User: A lone phenylalanine sits among the many acidic side chains of a site on a Bilophila phage tail protein. What suits a minibinder to that surface?

Target: MLKLTALVEHIMSVTGVEREKVSAFVDQGEILLTGRNIGHGIEVCLFKYDGVISIERYAGDGLFLTALVAAWLQDHDDRRDGLKDPEIDIEINDFETSDVELAVEFEEPIDVVPDESGQLEFDGRRWSVAPVPVCAVERITGMTGRIKP

Starting binder: DRRERAVRFLRKFAKYYELLLAALASGDRSEANERNIRRYRRRLRSFQHRLRKHFGIRVTYPNAQ

Here is the predicted structure of the unmutated complex.
């Protein structure tokens, strides 16, 4: 699951915005080739992209939504050195609702692991893509334990 | 209404296309204008994505990147 997808699910979970009113897409994706040995496999690339989230006719507080996104990033994606700061555009429709667009740059590894039945052929052997991370909440519950001494 | 929603998206697409054209034609080379151009292009891509995904409508325009 992309970090973008995890952020979208978090926003929907907290704000209660209906899935029909939310859309998201990966914009301007870049594949940064790395080939780093990670012990149990290889990081083949870093995937760097703009995550774009649109919320149609948002009825909530824009300041709250801004704080929600910022807080989530600080808890679940705190290593953002070199990434652009998030952007939020709020277009007021009327007294009740606004159209919101969020743009959040992400960078995340794509890892492959040895697999004789794998769909990928790389460097003379077969691989499979490592399982994508589960939702960010489950993956990040132990953030304080991630400090490298 | 589904049709009204599609018309609303098309109108917003046209709005941001006009803003993009005005920013490009202004000759303004400031960082603020360059940021606006990037915002307008992103908004256009967002509406293209949503129009195609929700309605099967494909829109294109000159100067698309």
């Amino acid at each position: 699951m992309l970090k973008l997808t995890a952020l979208v699910e978090h926003i929907m979970s907290v704000t209660g915005v209906e899935r029909e009113k939310v859309s998201a897409f990966v914009d301007q994706g870049e594949i940064l080739l790395t080939g780093r040995n990670i012990g149990h496999g290889i990081e083949v690339c870093l995937f760097k992209y703009d995550g774009v989230i649109s919320i149609e006719r948002y009825a909530g507080d824009g300041l709250f939504l801004t704080a929600l996104v910022a807080a989530w990033l600080q808890d679940h994606d705190d290593r953002r050195d070199g990434l652009k700061d998030p952007e939020i555009d709020i277009e007021i429709n009327d007294f009740e609702t606004s159209d919101v667009e969020l743009a959040v740059e992400f960078e995340e590894p794509i890892d492959v692991v040895p697999d004789e039945s794998g769909q990928l052929e790389f460097d003379g052997r077969r691989w499979s893509v490592a399982p994508v991370p589960v939702c960010a909440v489950e993956r990040i519950t132990g953030m304080t334990g991630r400090i490298k001494p | 209404d589904r049709r009204e929603r599609a018309v609303r998206f098309l109108r917003k697409f046209a709005k941001y296309y006009e803003l993009l054209l005005a920013a490009l034609a202004s000759g303004d080379r400031s960082e603020a204008n360059e940021r606006n151009i990037r915002r307008y292009r992103r908004r256009l891509r967002s509406f293209q994505h949503r129009l195609r995904k929700h309605f099967g409508i494909r829109v294109t325009y000159p100067n698309a990147q």

Expert: The 65-residue binder starts with two helices offering mostly arginines and lysines to those acids, while its Ser46 and His49 rest against target Phe25. All structures and binding changes here are computed, not measured.

User: Would the R50I/H54D variant be a stronger or weaker candidate?

Expert: Neither; it seems equivalent in the predictions, so the start remains the current lead. Binder Arg50 lies against target Ser23 and Ser54, which Ile50 only grazes. Binder position 54 makes little contact either way.

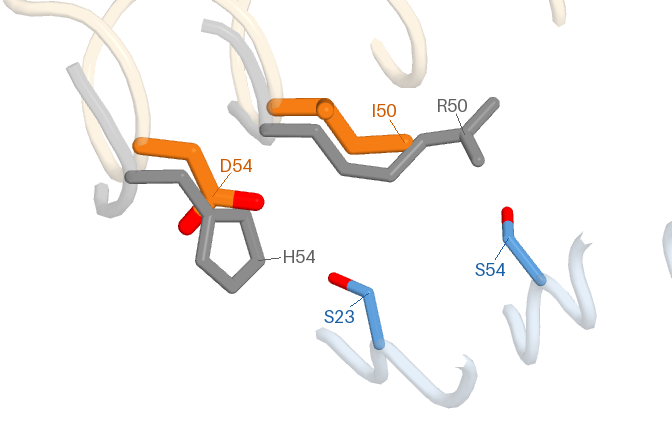
R50I/H54D near target Ser23 and Ser54, with old side chains gray, new ones orange and target residues blue. In every panel, a dashed line is a polar contact in that particular model; a bond that most other predictions lack is treated as absent in the text.

User: Is V7E/S46T/R50I predicted to strengthen or weaken binding?

Expert: To strengthen it, making this the current lead. Binder Thr46 keeps serine's contact with target Phe25 and hydrogen bond to Glu101, drops the bond to Ser54, and adds packing against Glu101. Binder Ile50 meets target Ser23, while position 7 stays off the interface. Threonine's extra methyl may help, but this round doesn't isolate it.

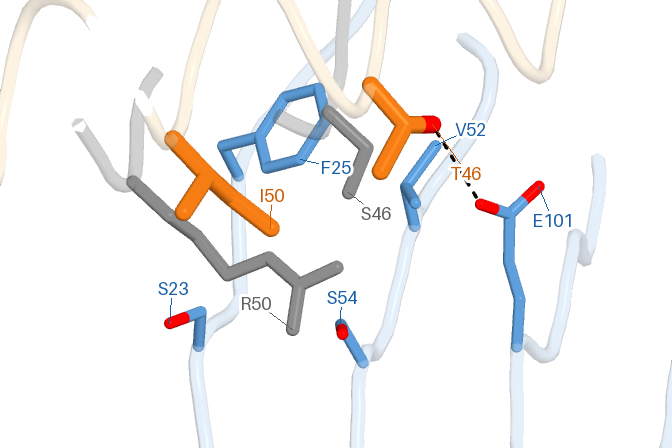
S46T/R50I beside target Ser23, Phe25, Ser54 and Glu101.

User: Would Y16H/R45W disrupt binding?

Expert: Yes, predicted binding falls. Binder His16 loses tyrosine's hydrogen bond to target Glu91. Binder Trp45 reaches target Phe25 but gives up arginine's salt bridge to Asp27 and hydrogen bond to Gln28. Neither substitution is kept.

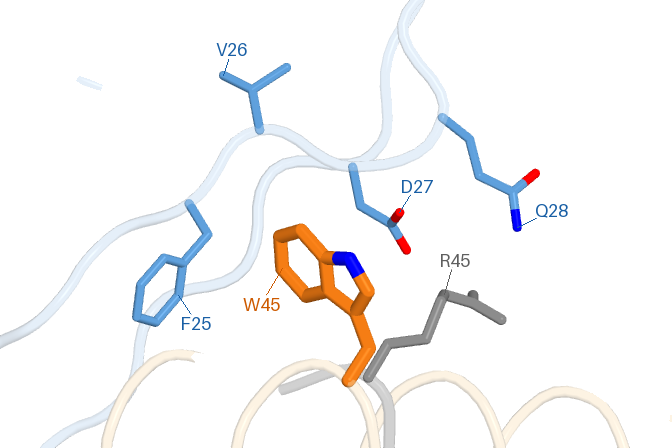
R45W beside target Phe25, Asp27 and Gln28.

User: Would R42F/I50V make a stronger or weaker candidate?

Expert: Far weaker, the predictions suggest. Binder Arg42 bridges to target Glu87, Asp89 and Glu101, which phenylalanine cannot do, and Val50 shortens the side chain facing target Ser23. The variant has no reliable placement, so blaming lost charge is an inference.

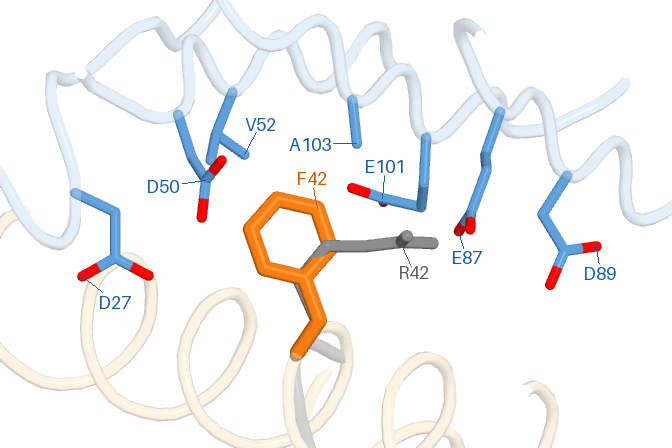
R42F with target Glu87, Asp89 and Glu101.

User: Is F9L/Y16H expected to strengthen or weaken binding?

Expert: It is expected to strengthen it, and both substitutions join the current lead. Binder Leu9 and His16 only brush target Glu56 and Glu91, where the larger rings sit snugly. Elsewhere, binder Lys12 gains a hydrogen bond to target Asn93 and binder Arg39 a salt bridge to target Glu87, perhaps outweighing the lost contacts.

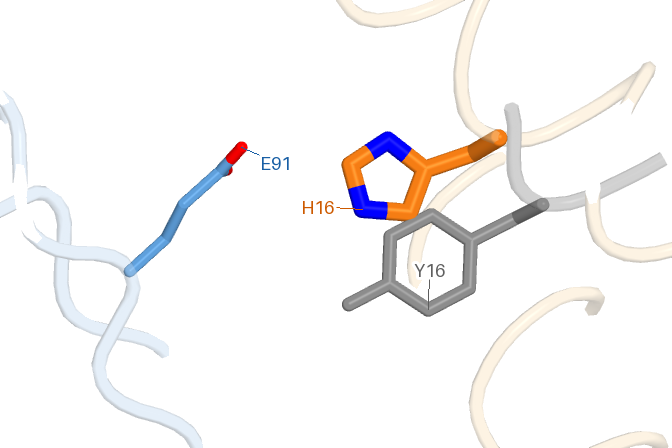
Y16H beside target Glu91.

User: Would H49F/H54D disrupt binding?

Expert: No, it enhances modelled binding, and both are carried forward. Binder Phe49 replaces histidine against target Phe25, plausibly a better hydrophobic match. Binder position 54 just skims target Ser23 before and after, though its contribution can't be separated.

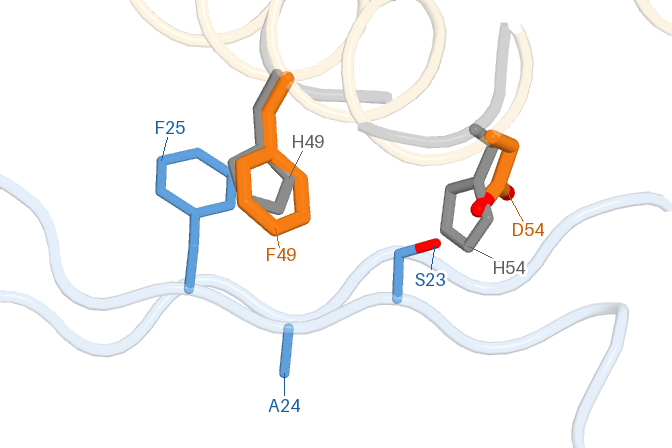
H49F/H54D near target Ser23, Ala24 and Phe25.

User: Would R41A/K53Q/Y61A be a stronger or weaker candidate?

Expert: Much weaker, by prediction. Binder positions 41 and 61 have no lasting target contact, and position 53 merely shifts its glancing touch from target Ser23 to Thr141. Binder Arg39 loses its bridge to target Glu87, but the contacts hardly explain so large a drop.

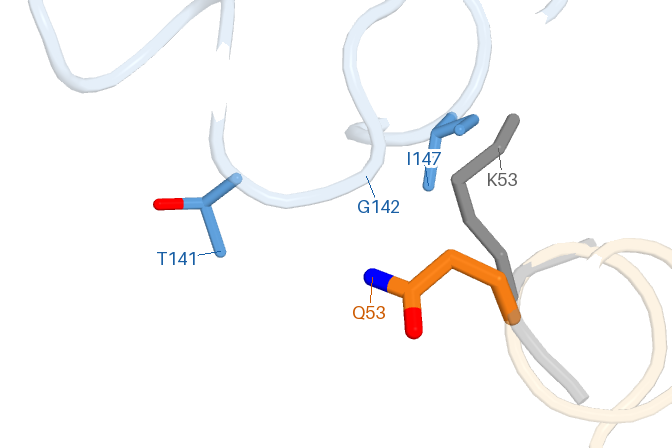
K53Q near target Thr141, with the old binder laid onto the new pose.

User: Is R5E/K12Y predicted to strengthen or weaken binding?

Expert: To weaken it greatly. Binder Glu5 pairs with target Arg57 but puts negative charge beside Glu56, the target acid that arginine attracts. Binder Tyr12 hydrogen-bonds to target Asn93 and Asp99, yet lacks lysine's salt bridges to Glu91 and Asp99. Both probably worsen the charge match.

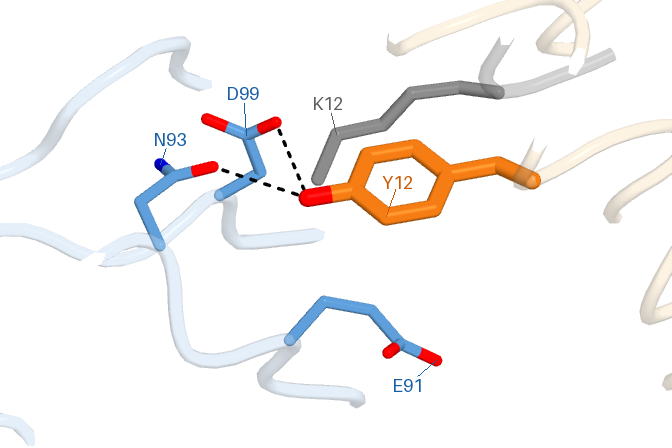
K12Y among target Glu91, Asn93 and Asp99.

User: Would L9V/R45E/I50V disrupt binding?

Expert: Yes, severely in the predictions, which yield no trustworthy pose. Replacing binder Arg45 with an acid may turn its attraction to target Asp27 into repulsion, although the two smaller valines could also matter.

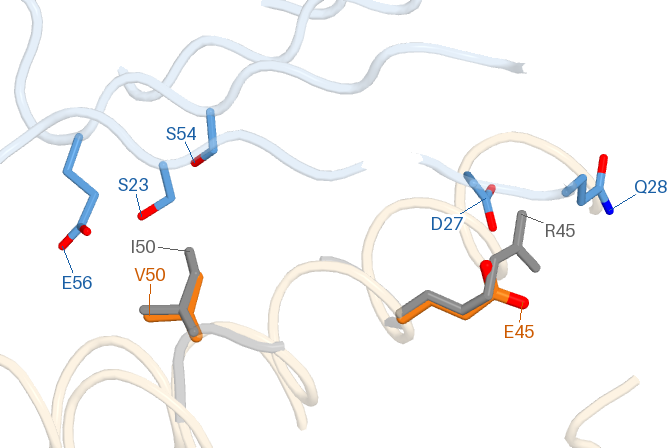
R45E/I50V near target Asp27 and Ser23, with the variant laid onto the earlier design's pose.

User: Would R8N/L9K be a stronger or weaker candidate?

Expert: Far weaker, as modelled. Binder Asn8 loses arginine's salt bridge to target Glu56 and packing against Arg57. Binder Lys9 forms its own bridge to target Glu56, apparently without making up the difference.

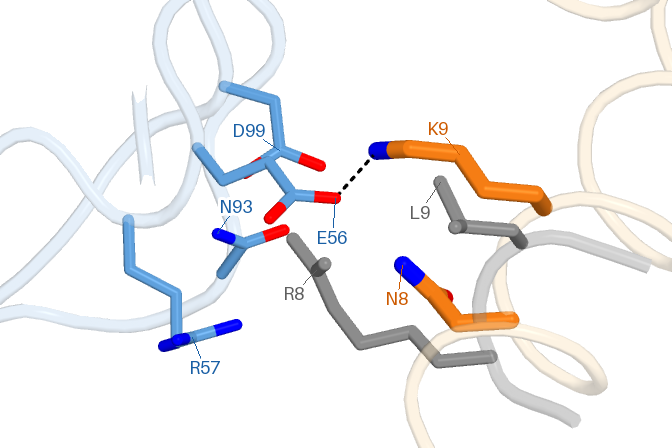
R8N/L9K near target Glu56, Arg57 and Asp99.

User: Should L9K/K15A/R43Q strengthen or weaken binding?

Expert: It is predicted to weaken it sharply. Binder Ala15 cannot keep lysine's bridge to target Glu91, while binder positions 9 and 43 make only faint contacts before and after. Reduced positive charge may contribute.

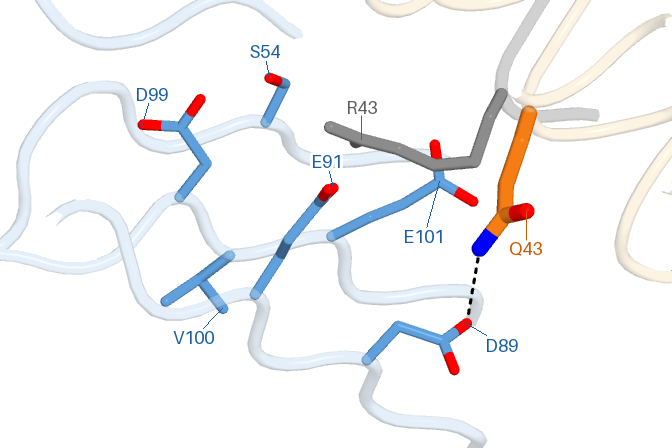
R43Q near target Asp89, Glu91 and Glu101.

User: Would R39L/R42V disrupt binding?

Expert: Yes, predicted binding drops steeply, and the variant's placement is uncertain. Both binder arginines pair with target Glu87 and Asp89, so hydrophobic replacements probably leave those acids short of partners.

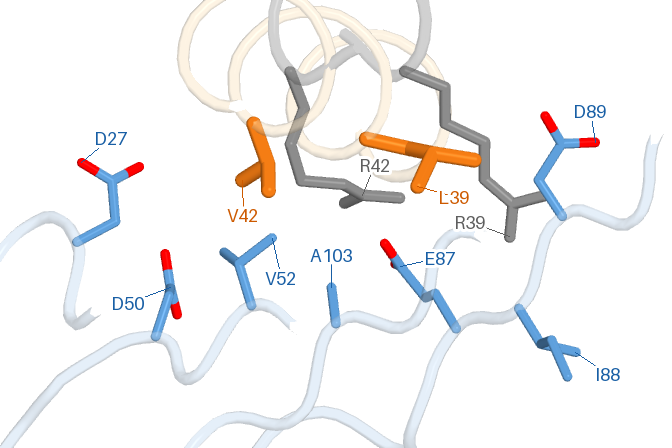
R39L/R42V with target Val52, Glu87 and Asp89.

User: Would R5M/R38D/I50L make a stronger or weaker candidate?

Expert: A much weaker one, computationally. Binder Met5 and Asp38 forfeit salt bridges to target Glu56 and Glu87, a likely cost. Binder Leu50 leans on target Ser54 instead of Ser23.

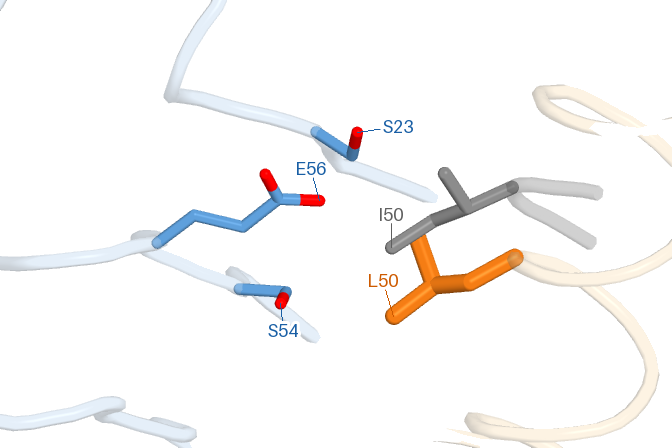
I50L near target Ser23, Ser54 and Glu56.

User: Is R5K/L9I predicted to strengthen or weaken binding?

Expert: To weaken it greatly. Binder Lys5 keeps the bridge to target Glu56 and adds a hydrogen bond to Glu20's backbone, while binder Ile9 stays as peripheral as leucine. Elsewhere, binder Arg8, Lys12 and Arg38 lose contacts, but the local changes don't explain the result.

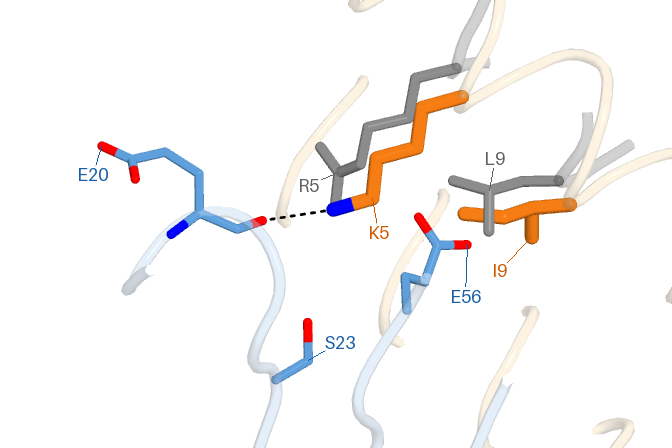
R5K/L9I near target Glu20 and Glu56.

User: Would R8K/R45V disrupt binding?

Expert: Yes, a large loss is predicted. Binder Lys8 leaves target Glu56 for Asn93 and Asp99. Binder Val45 touches target Phe25 but sacrifices the Asp27 bridge, the same trade tryptophan makes.

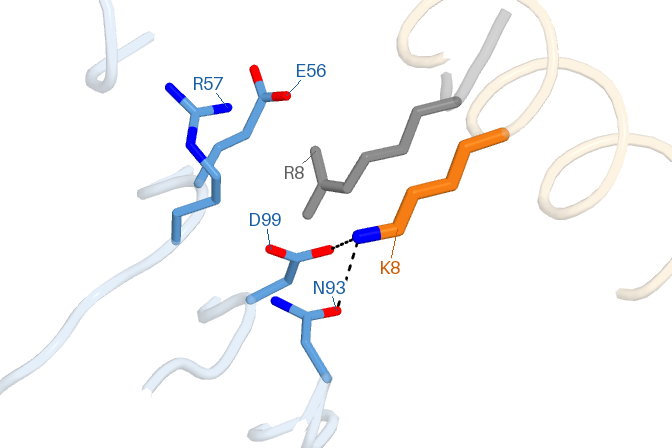
R8K among target Glu56, Arg57, Asn93 and Asp99.

User: Would R8K/R38M be a stronger or weaker candidate?

Expert: Weaker, it seems from the predictions. Binder Lys8 switches partners in the same way, and binder Met38 loses arginine's bridge to target Glu87. The drop is smaller than last round's, suggesting that R45V costs more than R38M.

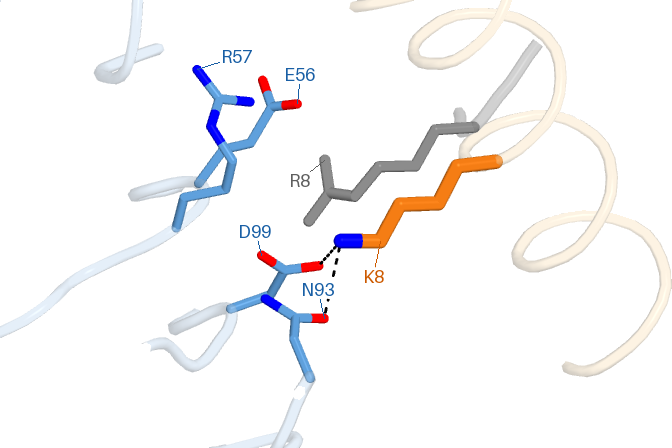
R8K with target Glu56, Arg57, Asn93 and Asp99.

User: Is R39N/F49L expected to strengthen or weaken binding?

Expert: It is expected to weaken it greatly. Binder Asn39 hydrogen-bonds to target Asp89 in place of salt bridges to Glu87 and Asp89, and binder Arg42 loses bridges too. Binder Leu49 still meets target Phe25, but without an aromatic ring. Either substitution could be responsible.

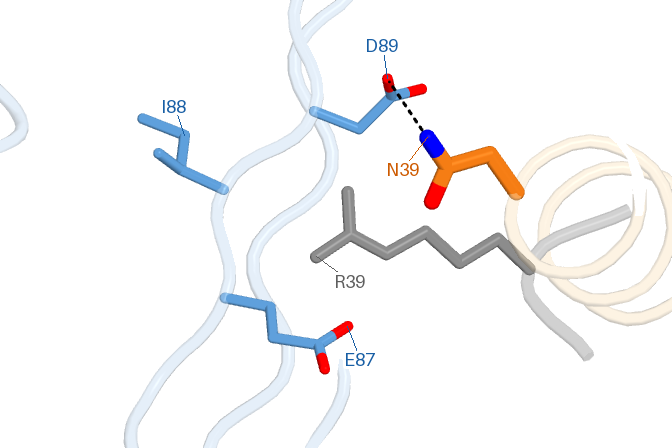
R39N beside target Glu87, Ile88 and Asp89.

User: Which design comes out best overall?

Expert: The one carrying V7E/F9L/Y16H/S46T/H49F/R50I/H54D. It is predicted to bind far better than the start, with a confidently modelled interface.

Final binder: DRRERAERLLRKFAKHYELLLAALASGDRSEANERNIRRYRRRLRTFQFILRKDFGIRVTYPNAQ

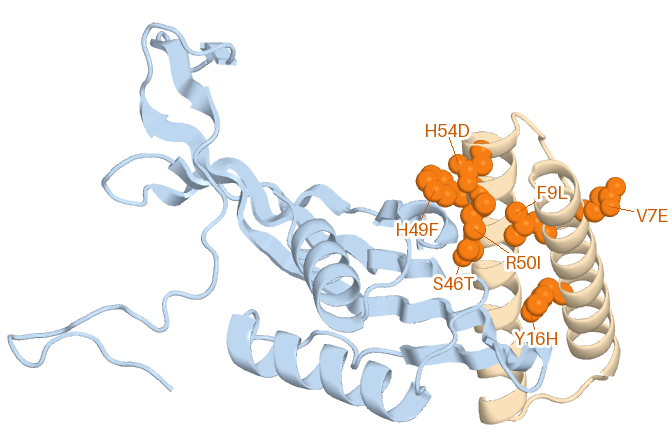
The final complex, with the target pale blue, the binder pale orange and side chains that differ from the start as orange spheres.

User: What does this target want from a binder?

Expert: The predictions favor long, positive side chains facing its acids. On the binder's first helix, Arg5 and Arg8 pair with target Glu56, and Lys12 and Lys15 with target Glu91. On the second, Arg38, Arg39 and Arg42 together cover target Glu87, Asp89 and Glu101, while binder Arg45 holds target Asp27.

Around target Phe25 and Ser23, they favor uncharged packing from the binder: a small hydroxyl-bearing Thr46, an aromatic Phe49 and a branched Ile50. They disfavor replacing the salt-bridging residues with neutral or acidic ones, and even variants with lysine for arginine fare worse. Since every round combines substitutions, each position's preference remains an inference.